Thoughts on a nanobody against the HflX N-terminal domain, one edit at a time

The target here is the GTPase HflX N-terminal domain-containing protein from an Actinomycetes bacterium, and the binder is a nanobody (VHH). Residues are numbered straight along each chain as shown.

Target: MGAIIKSVSHRQPDPAPGAQPERGFVVAVLAPGVDAKEELGELGELSAAARVEVVGELVQHRPRPDPRTYVGKGKLEELKEVYGTSGAEVLVADDELDPVQQRALENALQARVVDRTQLILDIFAQHAVSAEGKLQVELAPA

Starting binder: QVQLVESGGGLVQAGGSLRLSCAASGSTFPIEAAGWYRQAPGKQRELVAAIMSSGKANYADSVKGRFTLSRDNAKNTVYLQMNSLKPEDTAVYYCNVIRRAEYWGQGTQVTVSS

A model of the two together, with the target as the first chain:
């Protein structure tokens, strides 16, 4: 292990100071038997910490995410419909996404997609009150 | 309910070393990410170091080369090894842990005497 020095800016249009939280739609693929209410409650707390207001949610129970589209093709069509009527500005995925999965979701929704890793990086940035601290978080990609 | 146990702080002479620990308990879920922040009296809180589940760690410029963040996934514990300590490192150090949701420790005092 050890320190990994790299930088990939997690950039989207920054809201002005004091601006409203961004409206987010959350999507999760949960293993069979996982309590969706509890998991989405915790994801909601993470989203709020990253200044994202959850305005909708979709859950798929399956052993693991689809490697190409995250939620599987059939569920993706449902996601497009419910996302499109939710008023959301961003999709928040409950997992770290592979680039293929992220691109597929972005293309399907024509929207920005933030995975769990990026959400956590946003949280660290929100807690840093010095300019130096915030810069370090932005220069350290997931 | 997740509980954080912070330890390893104390008084040390300049040039000395300390190792801070942040252990998460009360749930079977592993630590997903952790960050250490510090706040000296009259100063703003700053991010010192952060580590992701991948093991990738990031450091503030003021501590690079002196501090090392590591994790032990089996113990759900994150360690901050602080070497070559300076009086300006004196602060309360706070652990911030992500385990499906966000949790904060109560803070650990580190005092570096000249």
């Amino acid at each position: 292990m050890g320190a990994i020095i790299k930088s990939v800016s997690h950039r989207q249009p920054d809201p002005a100071p004091g601006a409203q939280p961004e409206r987010g739609f959350v999507v999760a693929v949960l293993a069979p038997g996982v309590d969706a209410k509890e998991e989405l409650g915790e994801l909601g707390e993470l989203s709020a910490a990253a200044r994202v207001e959850v305005v909708g949610e979709l859950v798929q129970h399956r052993p693991r995410p689809d490697p190409r589209t995250y939620v599987g093709k059939g569920k993706l069509e449902e996601l497009k419909e419910v996302y499109g009527t939710s008023g959301a500005e961003v999709l928040v995925a409950d997992d770290e996404l592979d680039p293929v999965q992220q691109r597929a979701l972005e293309n399907a929704l024509q929207a920005r997609v933030v995975d769990r890793t990026q959400l956590i990086l946003d949280i660290f940035a929100q807690h840093a009150v010095s300019a130096e601290g915030k810069l370090q978080v932005e220069l350290a990609p997931a | 309910q997740v509980q954080l146990v912070e330890s390893g702080g104390g008084l040390v002479q300049a040039g000395g070393s300390l190792r801070l620990s942040c252990a998460a308990s009360g749930s079977t879920f592993p630590i997903e990410a952790a960050g250490w922040y510090r706040q000296a009296p009259g100063k703003q809180r700053e991010l010192v170091a952060a580590i992701m589940s991948s093991g990738k760690a990031n450091y503030a410029d003021s501590v690079k080369g002196r501090f090392t963040l590591s994790r032990d996934n089996a113990k759900n514990t994150v360690y901050l090894q602080m070497n070559s300590l300076k009086p300006e490192d004196t602060a309360v150090y706070y652990c911030n842990v992500i385990r499906r949701a966000e949790y904060w420790g109560q803070g650990t005092q580190v005092t570096v005497s000249s």

Everything below is computed, not measured: the structures are models, and each verdict on binding comes from how favorably a structure prediction model judged that variant's interface.

The first variant combined M52I and N58M, both in CDR2. M52 packed against the target's I120, while N58 only brushed the target's I4 and K6. Once the two edits were made, the binder was predicted to grip the target more tightly than the baseline did, so both were carried forward. The pose shifted. I52 made only a light contact with the target's T117, but M58 now packed against L121 and L139. A likely reason is that methionine offered those apolar residues a better match than polar asparagine, though the two edits weren't separated.

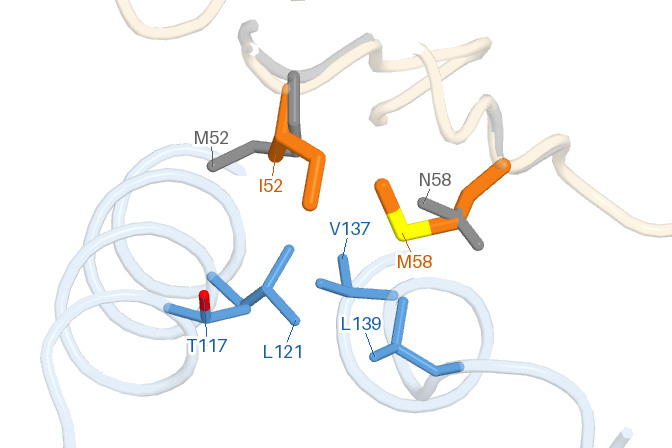
Close-up of M52I and N58M, old side chains gray, new ones orange and target residues T117, L121, V137 and L139 blue. The close-ups each come from a single predicted structure, whose polar contacts are dashed; some don't hold up in repeat predictions, and the text doesn't count them.

Next came K56D, also in CDR2, which swapped a positive charge for a negative one. K56 had only light contact with the target's L139 and A140. With K56D, predicted binding held steady versus the baseline, and the edit was not kept. D56 had no lasting contact with the target. The pose moved, with binder residues L47 and M58 packing on the target's L135 while L47 let go of V137. Little contact at position 56 was at stake, which probably explains the small effect.

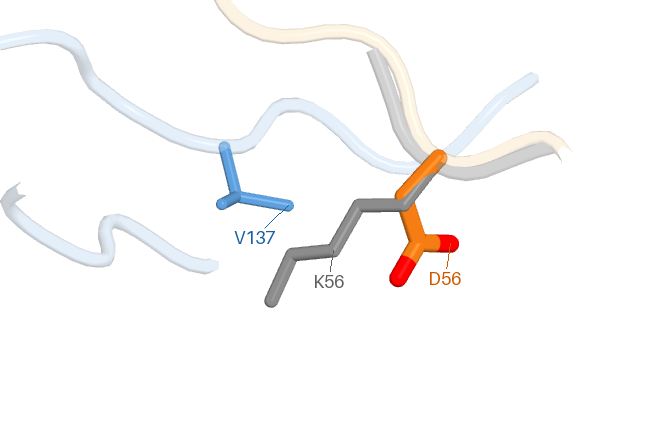
Close-up of K56D, with the target's V137 drawn.

The third variant paired G35H in CDR1 with Y103F in CDR3. G35 lightly touched the target's F124, and Y103 had no steady contact with the target. Scored against the baseline, the variant's predicted binding was judged far worse, and both edits were dropped. The model gave no pose firm enough to show what H35 or F103 did. Histidine is much bulkier than glycine, so crowding at position 35 is a reasonable suspicion, but the variant can't say which edit did the harm.

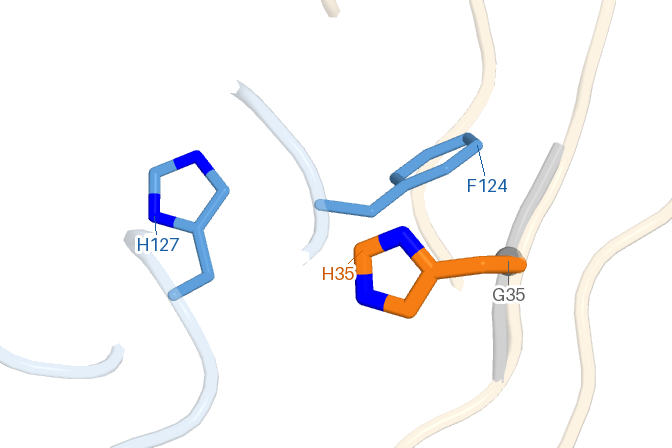
Close-up of G35H, with the target's F124 and H127 drawn.

E32D shortened an acidic side chain in CDR1 by one carbon. E32 packed on the target's R116 and I120 and formed a salt bridge with R116, while sitting near the like-charged E42 of the target. Under E32D, the binder's predicted affinity moved downward, and E32 stayed. The new contacts couldn't be read with confidence. Since the charge was unchanged, the likely problem was the lost length, which E32 may have needed to reach R116 and cover I120 together.

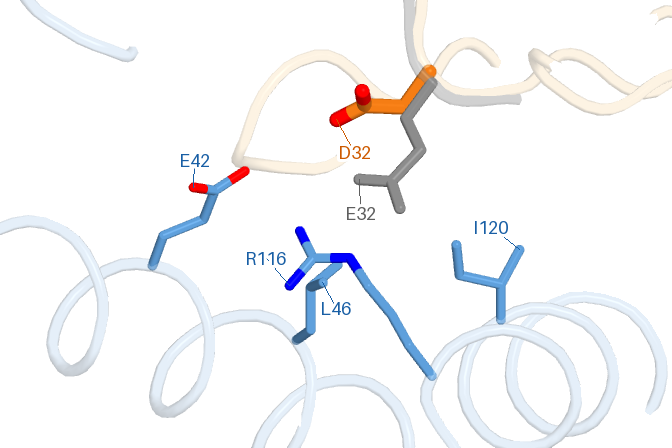
Close-up of E32D, with the target's E42, L46, R116 and I120 drawn.

K56F returned to CDR2, this time replacing the lysine with a large aromatic ring. The old side chain still had just its light contact with the target's L139 and A140. Once K56F was made, the binder was predicted to hold the target more loosely than the baseline did, so the edit was left out. No trustworthy placement of F56 came back. K56D had also removed the positive charge without a predicted loss, so the bulky, greasy ring is a likelier culprit than the missing charge.

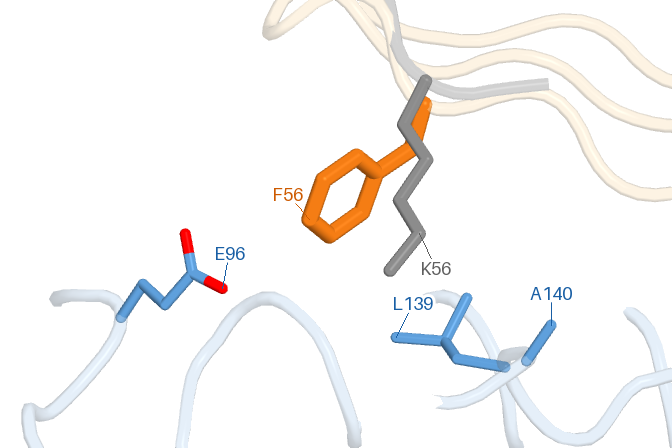
Close-up of K56F, with the target's E96, L139 and A140 drawn.

E32R reversed the charge at position 32. The baseline E32 still had its salt bridge with the target's R116 and its packing on R116 and I120. For E32R, predicted binding deteriorated versus the baseline, and the glutamate was retained. The contacts of R32 were too uncertain to describe. The simplest inference is charge: an arginine here would face the target's own R116, turning an attraction into a repulsion.

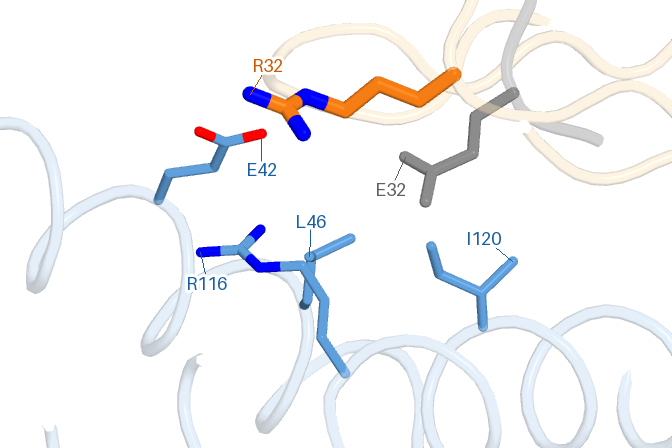
Close-up of E32R, with the target's E42, L46, R116 and I120 drawn.

I98L and R99Y changed two neighbors in CDR3. I98 packed on the target's I120 and F124, whereas R99 had no steady contact with the target. Set against the baseline, this variant was judged worse in predicted binding, and neither edit went forward. The modelled pose wasn't firm enough to list new contacts. Leucine is as apolar as isoleucine but shaped differently, so fit against I120 and F124 may have suffered. R99Y could equally have contributed.

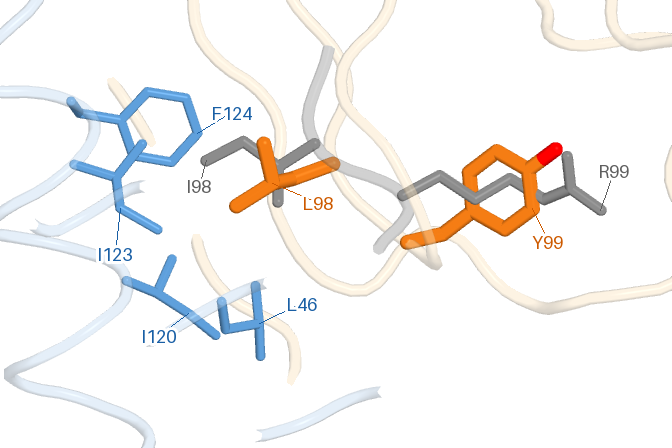
Close-up of I98L and R99Y, with the target's L46, I120, I123 and F124 drawn.

The next pair was A50R in CDR2 and N96I in CDR3. A50 packed on the target's F124, and N96 lightly touched F124 and H127. Under A50R and N96I, the predicted affinity did not move, so the baseline stayed as it was. R50 packed on L121 and F124, and I96 packed on F124. The pose shifted, however, and the binder lost packing between E32 and the target's R116, Q44 and S130, and L47 and V137. Those losses may have offset the new contacts.

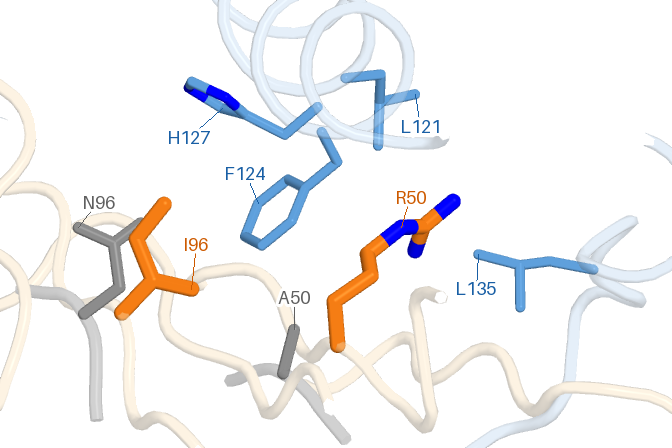
Close-up of A50R and N96I, with the target's L121, F124, H127 and L135 drawn.

I52S and R100A trimmed one side chain in CDR2 and one in CDR3. I52 made light contact with the target's T117, while R100 packed on E38 and E42 and formed a salt bridge with E38. Once both edits were made, the binder was expected to grip the target less tightly than the baseline did, and both were discarded. The new pose was too uncertain to interpret. Alanine can't pair with the target's acidic residues, so the loss of R100's charge is a plausible cause, but I52S wasn't tested alone.

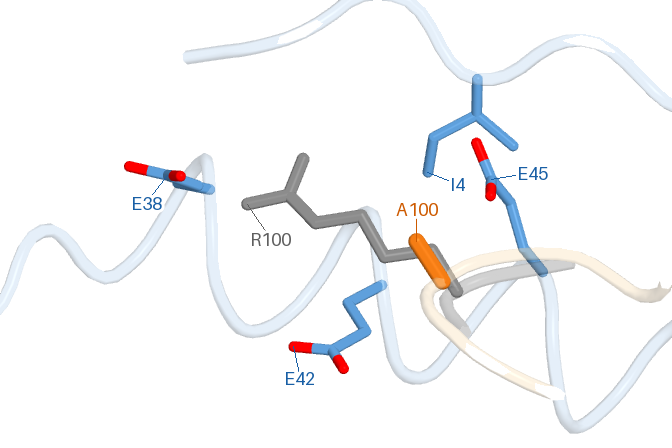
Close-up of R100A, with the target's I4, E38, E42 and E45 drawn.

A101V added a little apolar bulk in CDR3. A101 only grazed the target's E45. With A101V, predicted binding improved over the baseline, and the edit was carried forward. V101 packed on both E42 and E45. The pose shifted as well: the binder's I98 gained packing on the target's L46, E32 was no longer close to E42, and Q44 lost its contact with S130. Valine's larger side chain probably filled space that alanine left open.

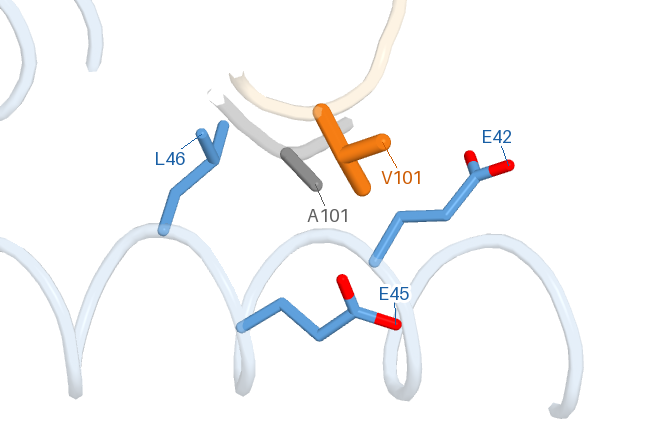
Close-up of A101V, with the target's E42, E45 and L46 drawn.

I52M put methionine back at position 52, now alongside M58 and V101. I52 packed on the target's T117. Compared with the baseline, the I52M variant was judged equivalent in predicted binding, so I52 remained. M52 packed on T117, I120 and L121, a wider set of contacts that brought no predicted gain. Both side chains are apolar and of similar size, which may be why the position accepted either.

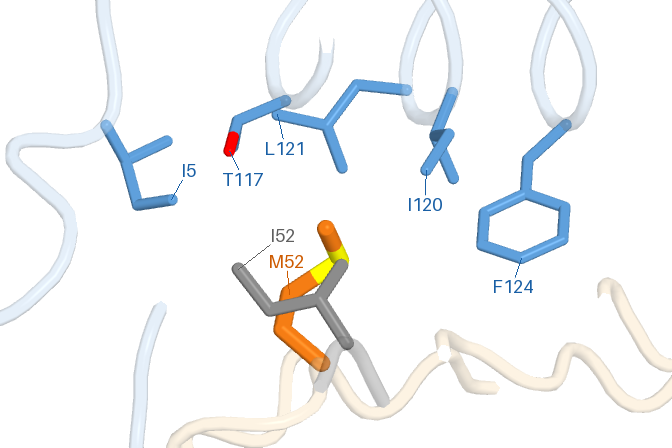
Close-up of I52M, with the target's I5, T117, I120, L121 and F124 drawn.

E32D was then tried again, together with G55T in CDR2. E32 packed on the target's R116 and I120 and had its salt bridge with R116; G55 had no steady contact with the target. Under this pair, the predicted affinity moved sharply downward, and neither edit was kept. D32 still formed the salt bridge but lost its packing and sat near the like-charged E42, while T55 lightly touched A140. Elsewhere, I98 lost L46, R100 lost its salt bridge with E42, and V101 lost its packing there. The shorter acid again looks like a poor substitute, though G55T may share the blame.

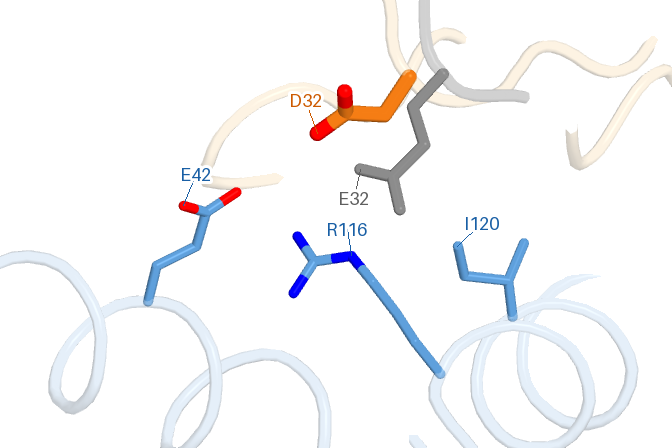
Close-up of E32D, with the target's E42, R116 and I120 drawn.

I51V removed one carbon from a CDR2 residue with no steady contact with the target. Once it was made, the binder was predicted to hold the target about as tightly as the baseline did, and the edit was not adopted. V51 lightly touched the target's F124. The pose shifted: the binder's W104 packed on the target's Q12, while E32 lost packing on R116 and I98 lost L46. A small change between two apolar side chains, away from the main contacts, would be expected to matter little.

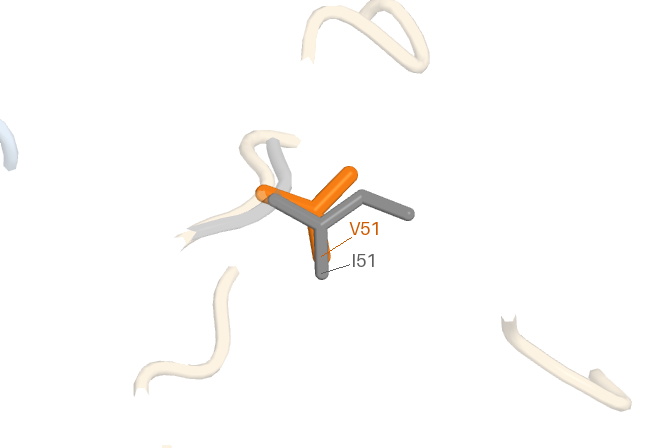
Close-up of I51V, where no target residue is close enough to be drawn.

A57M placed a long, flexible side chain in CDR2, where A57 had only lightly touched the target's E138. For A57M, predicted binding held level with the baseline, and the alanine stayed. M57 formed a backbone-to-backbone hydrogen bond with A142, and the neighboring M58 packed on L139 in a shifted pose. The hydrogen bond didn't involve the new side chain, and the contacts don't show why the gains failed to count.

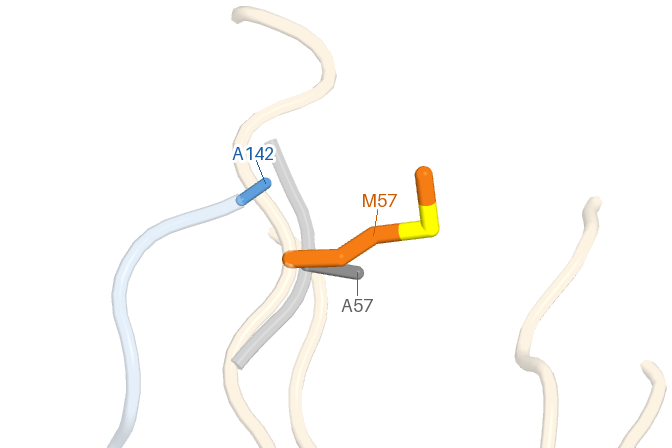
Close-up of A57M, with the target's A142 drawn.

Y59S in CDR2 and I98V in CDR3 both made side chains smaller. Y59 packed on the target's E138 and shared a backbone-to-backbone hydrogen bond with Q136; I98 packed on L46, I120 and F124. Measured against the baseline, the variant's predicted binding was judged worse, and both edits were dropped. S59 had no steady contact left, and V98 kept only I120. Lost packing at both places is the likely reason, but the two contributions can't be separated.

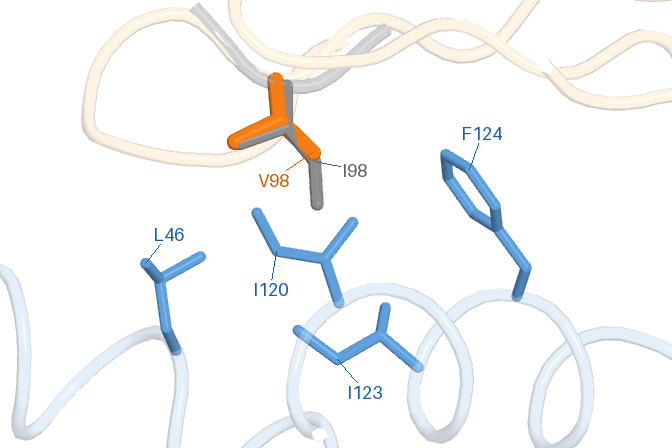
Close-up of I98V, with the target's L46, I120, I123 and F124 drawn.

E102P swapped an acidic CDR3 residue for rigid proline. E102 hydrogen-bonded to the target's H127 and packed against it. Under E102P, the predicted affinity moved downward, so E102 was retained. P102 only skimmed L46 and A49, and in the shifted pose the binder's R45 also lost its hydrogen bond to the backbone of H127. Proline's side chain can't form hydrogen bonds, which probably accounts for part of the loss.

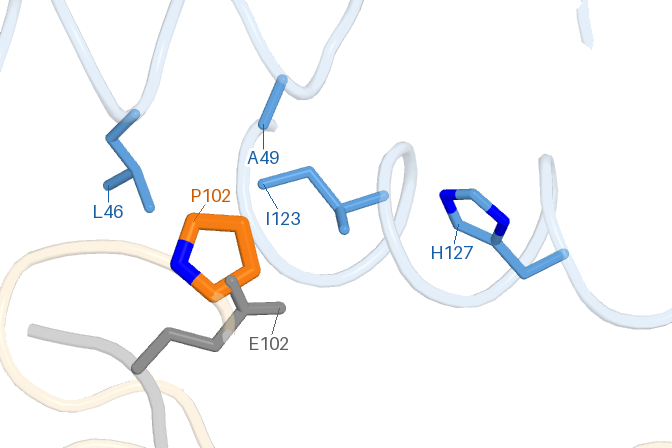
Close-up of E102P, with the target's L46, A49, I123 and H127 drawn.

K56D came back, this time with A57T beside it. K56 now packed on the target's V137, and A57 lightly touched E138. Once the two edits were made, the binder was predicted to grip the target more tightly than the baseline did, and both were carried forward. D56 barely reached A142, T57 had no steady contact, and the pose shifted. These contacts don't explain the gain. K56D alone had been neutral in an earlier baseline, but A57T was never tested by itself.

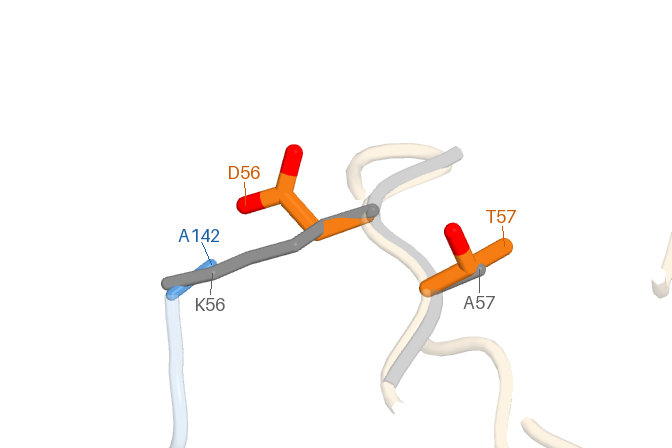
Close-up of K56D and A57T, with the target's A142 drawn.

R99I exchanged a charged CDR3 residue for an apolar one at a position with no steady contact with the target. With R99I, predicted binding improved over the baseline, and the edit was kept. I99 didn't touch the target steadily either, so any effect must have been indirect. In the shifted pose, the binder's L47 packed on F124 and I52 packed on L121, but the contacts don't show how position 99 brought that about.

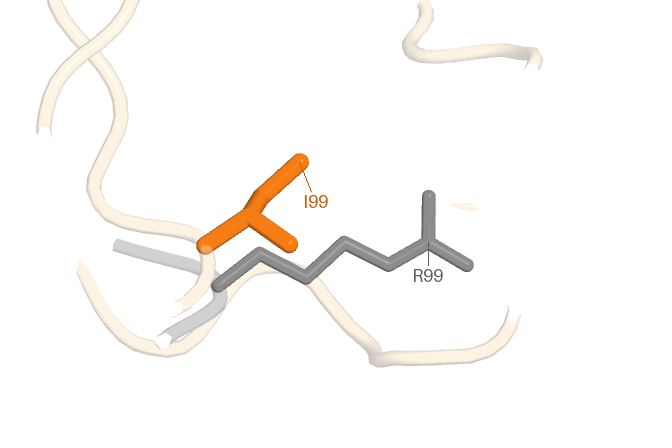
Close-up of R99I, where no target residue is close enough to be drawn.

That last variant was the best overall. It carried M52I, N58M, K56D, A57T, R99I and A101V, and was predicted to bind far better than the starting design.

Final binder: QVQLVESGGGLVQAGGSLRLSCAASGSTFPIEAAGWYRQAPGKQRELVAAIISSGDTMYADSVKGRFTLSRDNAKNTVYLQMNSLKPEDTAVYYCNVIIRVEYWGQGTQVTVSS

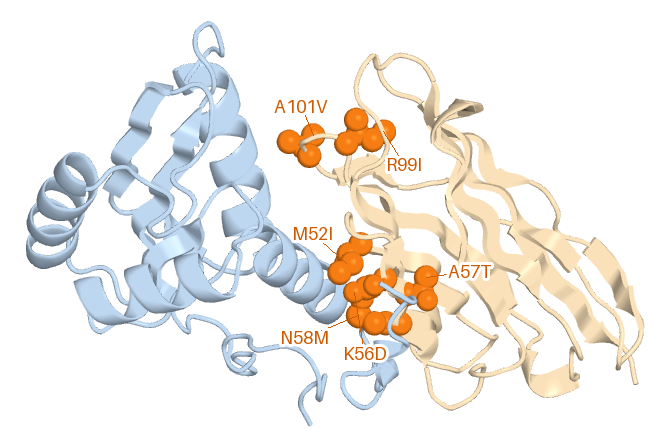
The whole final complex, target pale blue and binder pale orange, with side chains that differ from the start shown as orange spheres.

So what does this target want from a binder, as far as the predictions go? They favor a full-length acid at position 32, where E32 pairs with the target's R116 and covers I120; aspartate and arginine both fared worse. They favor glutamate at 102 for its hydrogen bond with H127, and proline is best avoided there. Arginine at 100 suits the acidic patch of E39 and E42, though its removal was tested only alongside I52S.

The apolar stretch around L46, I120, L121 and F124 calls for well-fitted greasy side chains. Isoleucine at 98 looks worth keeping, with the caveat that both replacements came with a second edit. Valine at 101 was favored over alanine on its own. Methionine at 58 reaches L121 and the strand from L135 to V137; it arrived with M52I, but position 52 later accepted either residue, which hints that M58 mattered more. Y59 also seems worth keeping for its contacts with Q136 and E138, again with the doubt of a paired test.

At the edges, position 56 tolerated aspartate but not phenylalanine, and aspartate with threonine at 57 was favored as a pair. Isoleucine at 99 was favored without touching the target. The predictions give reason to be wary of G35H with Y103F, and of G55T with E32D, without settling which member of each pair did the damage.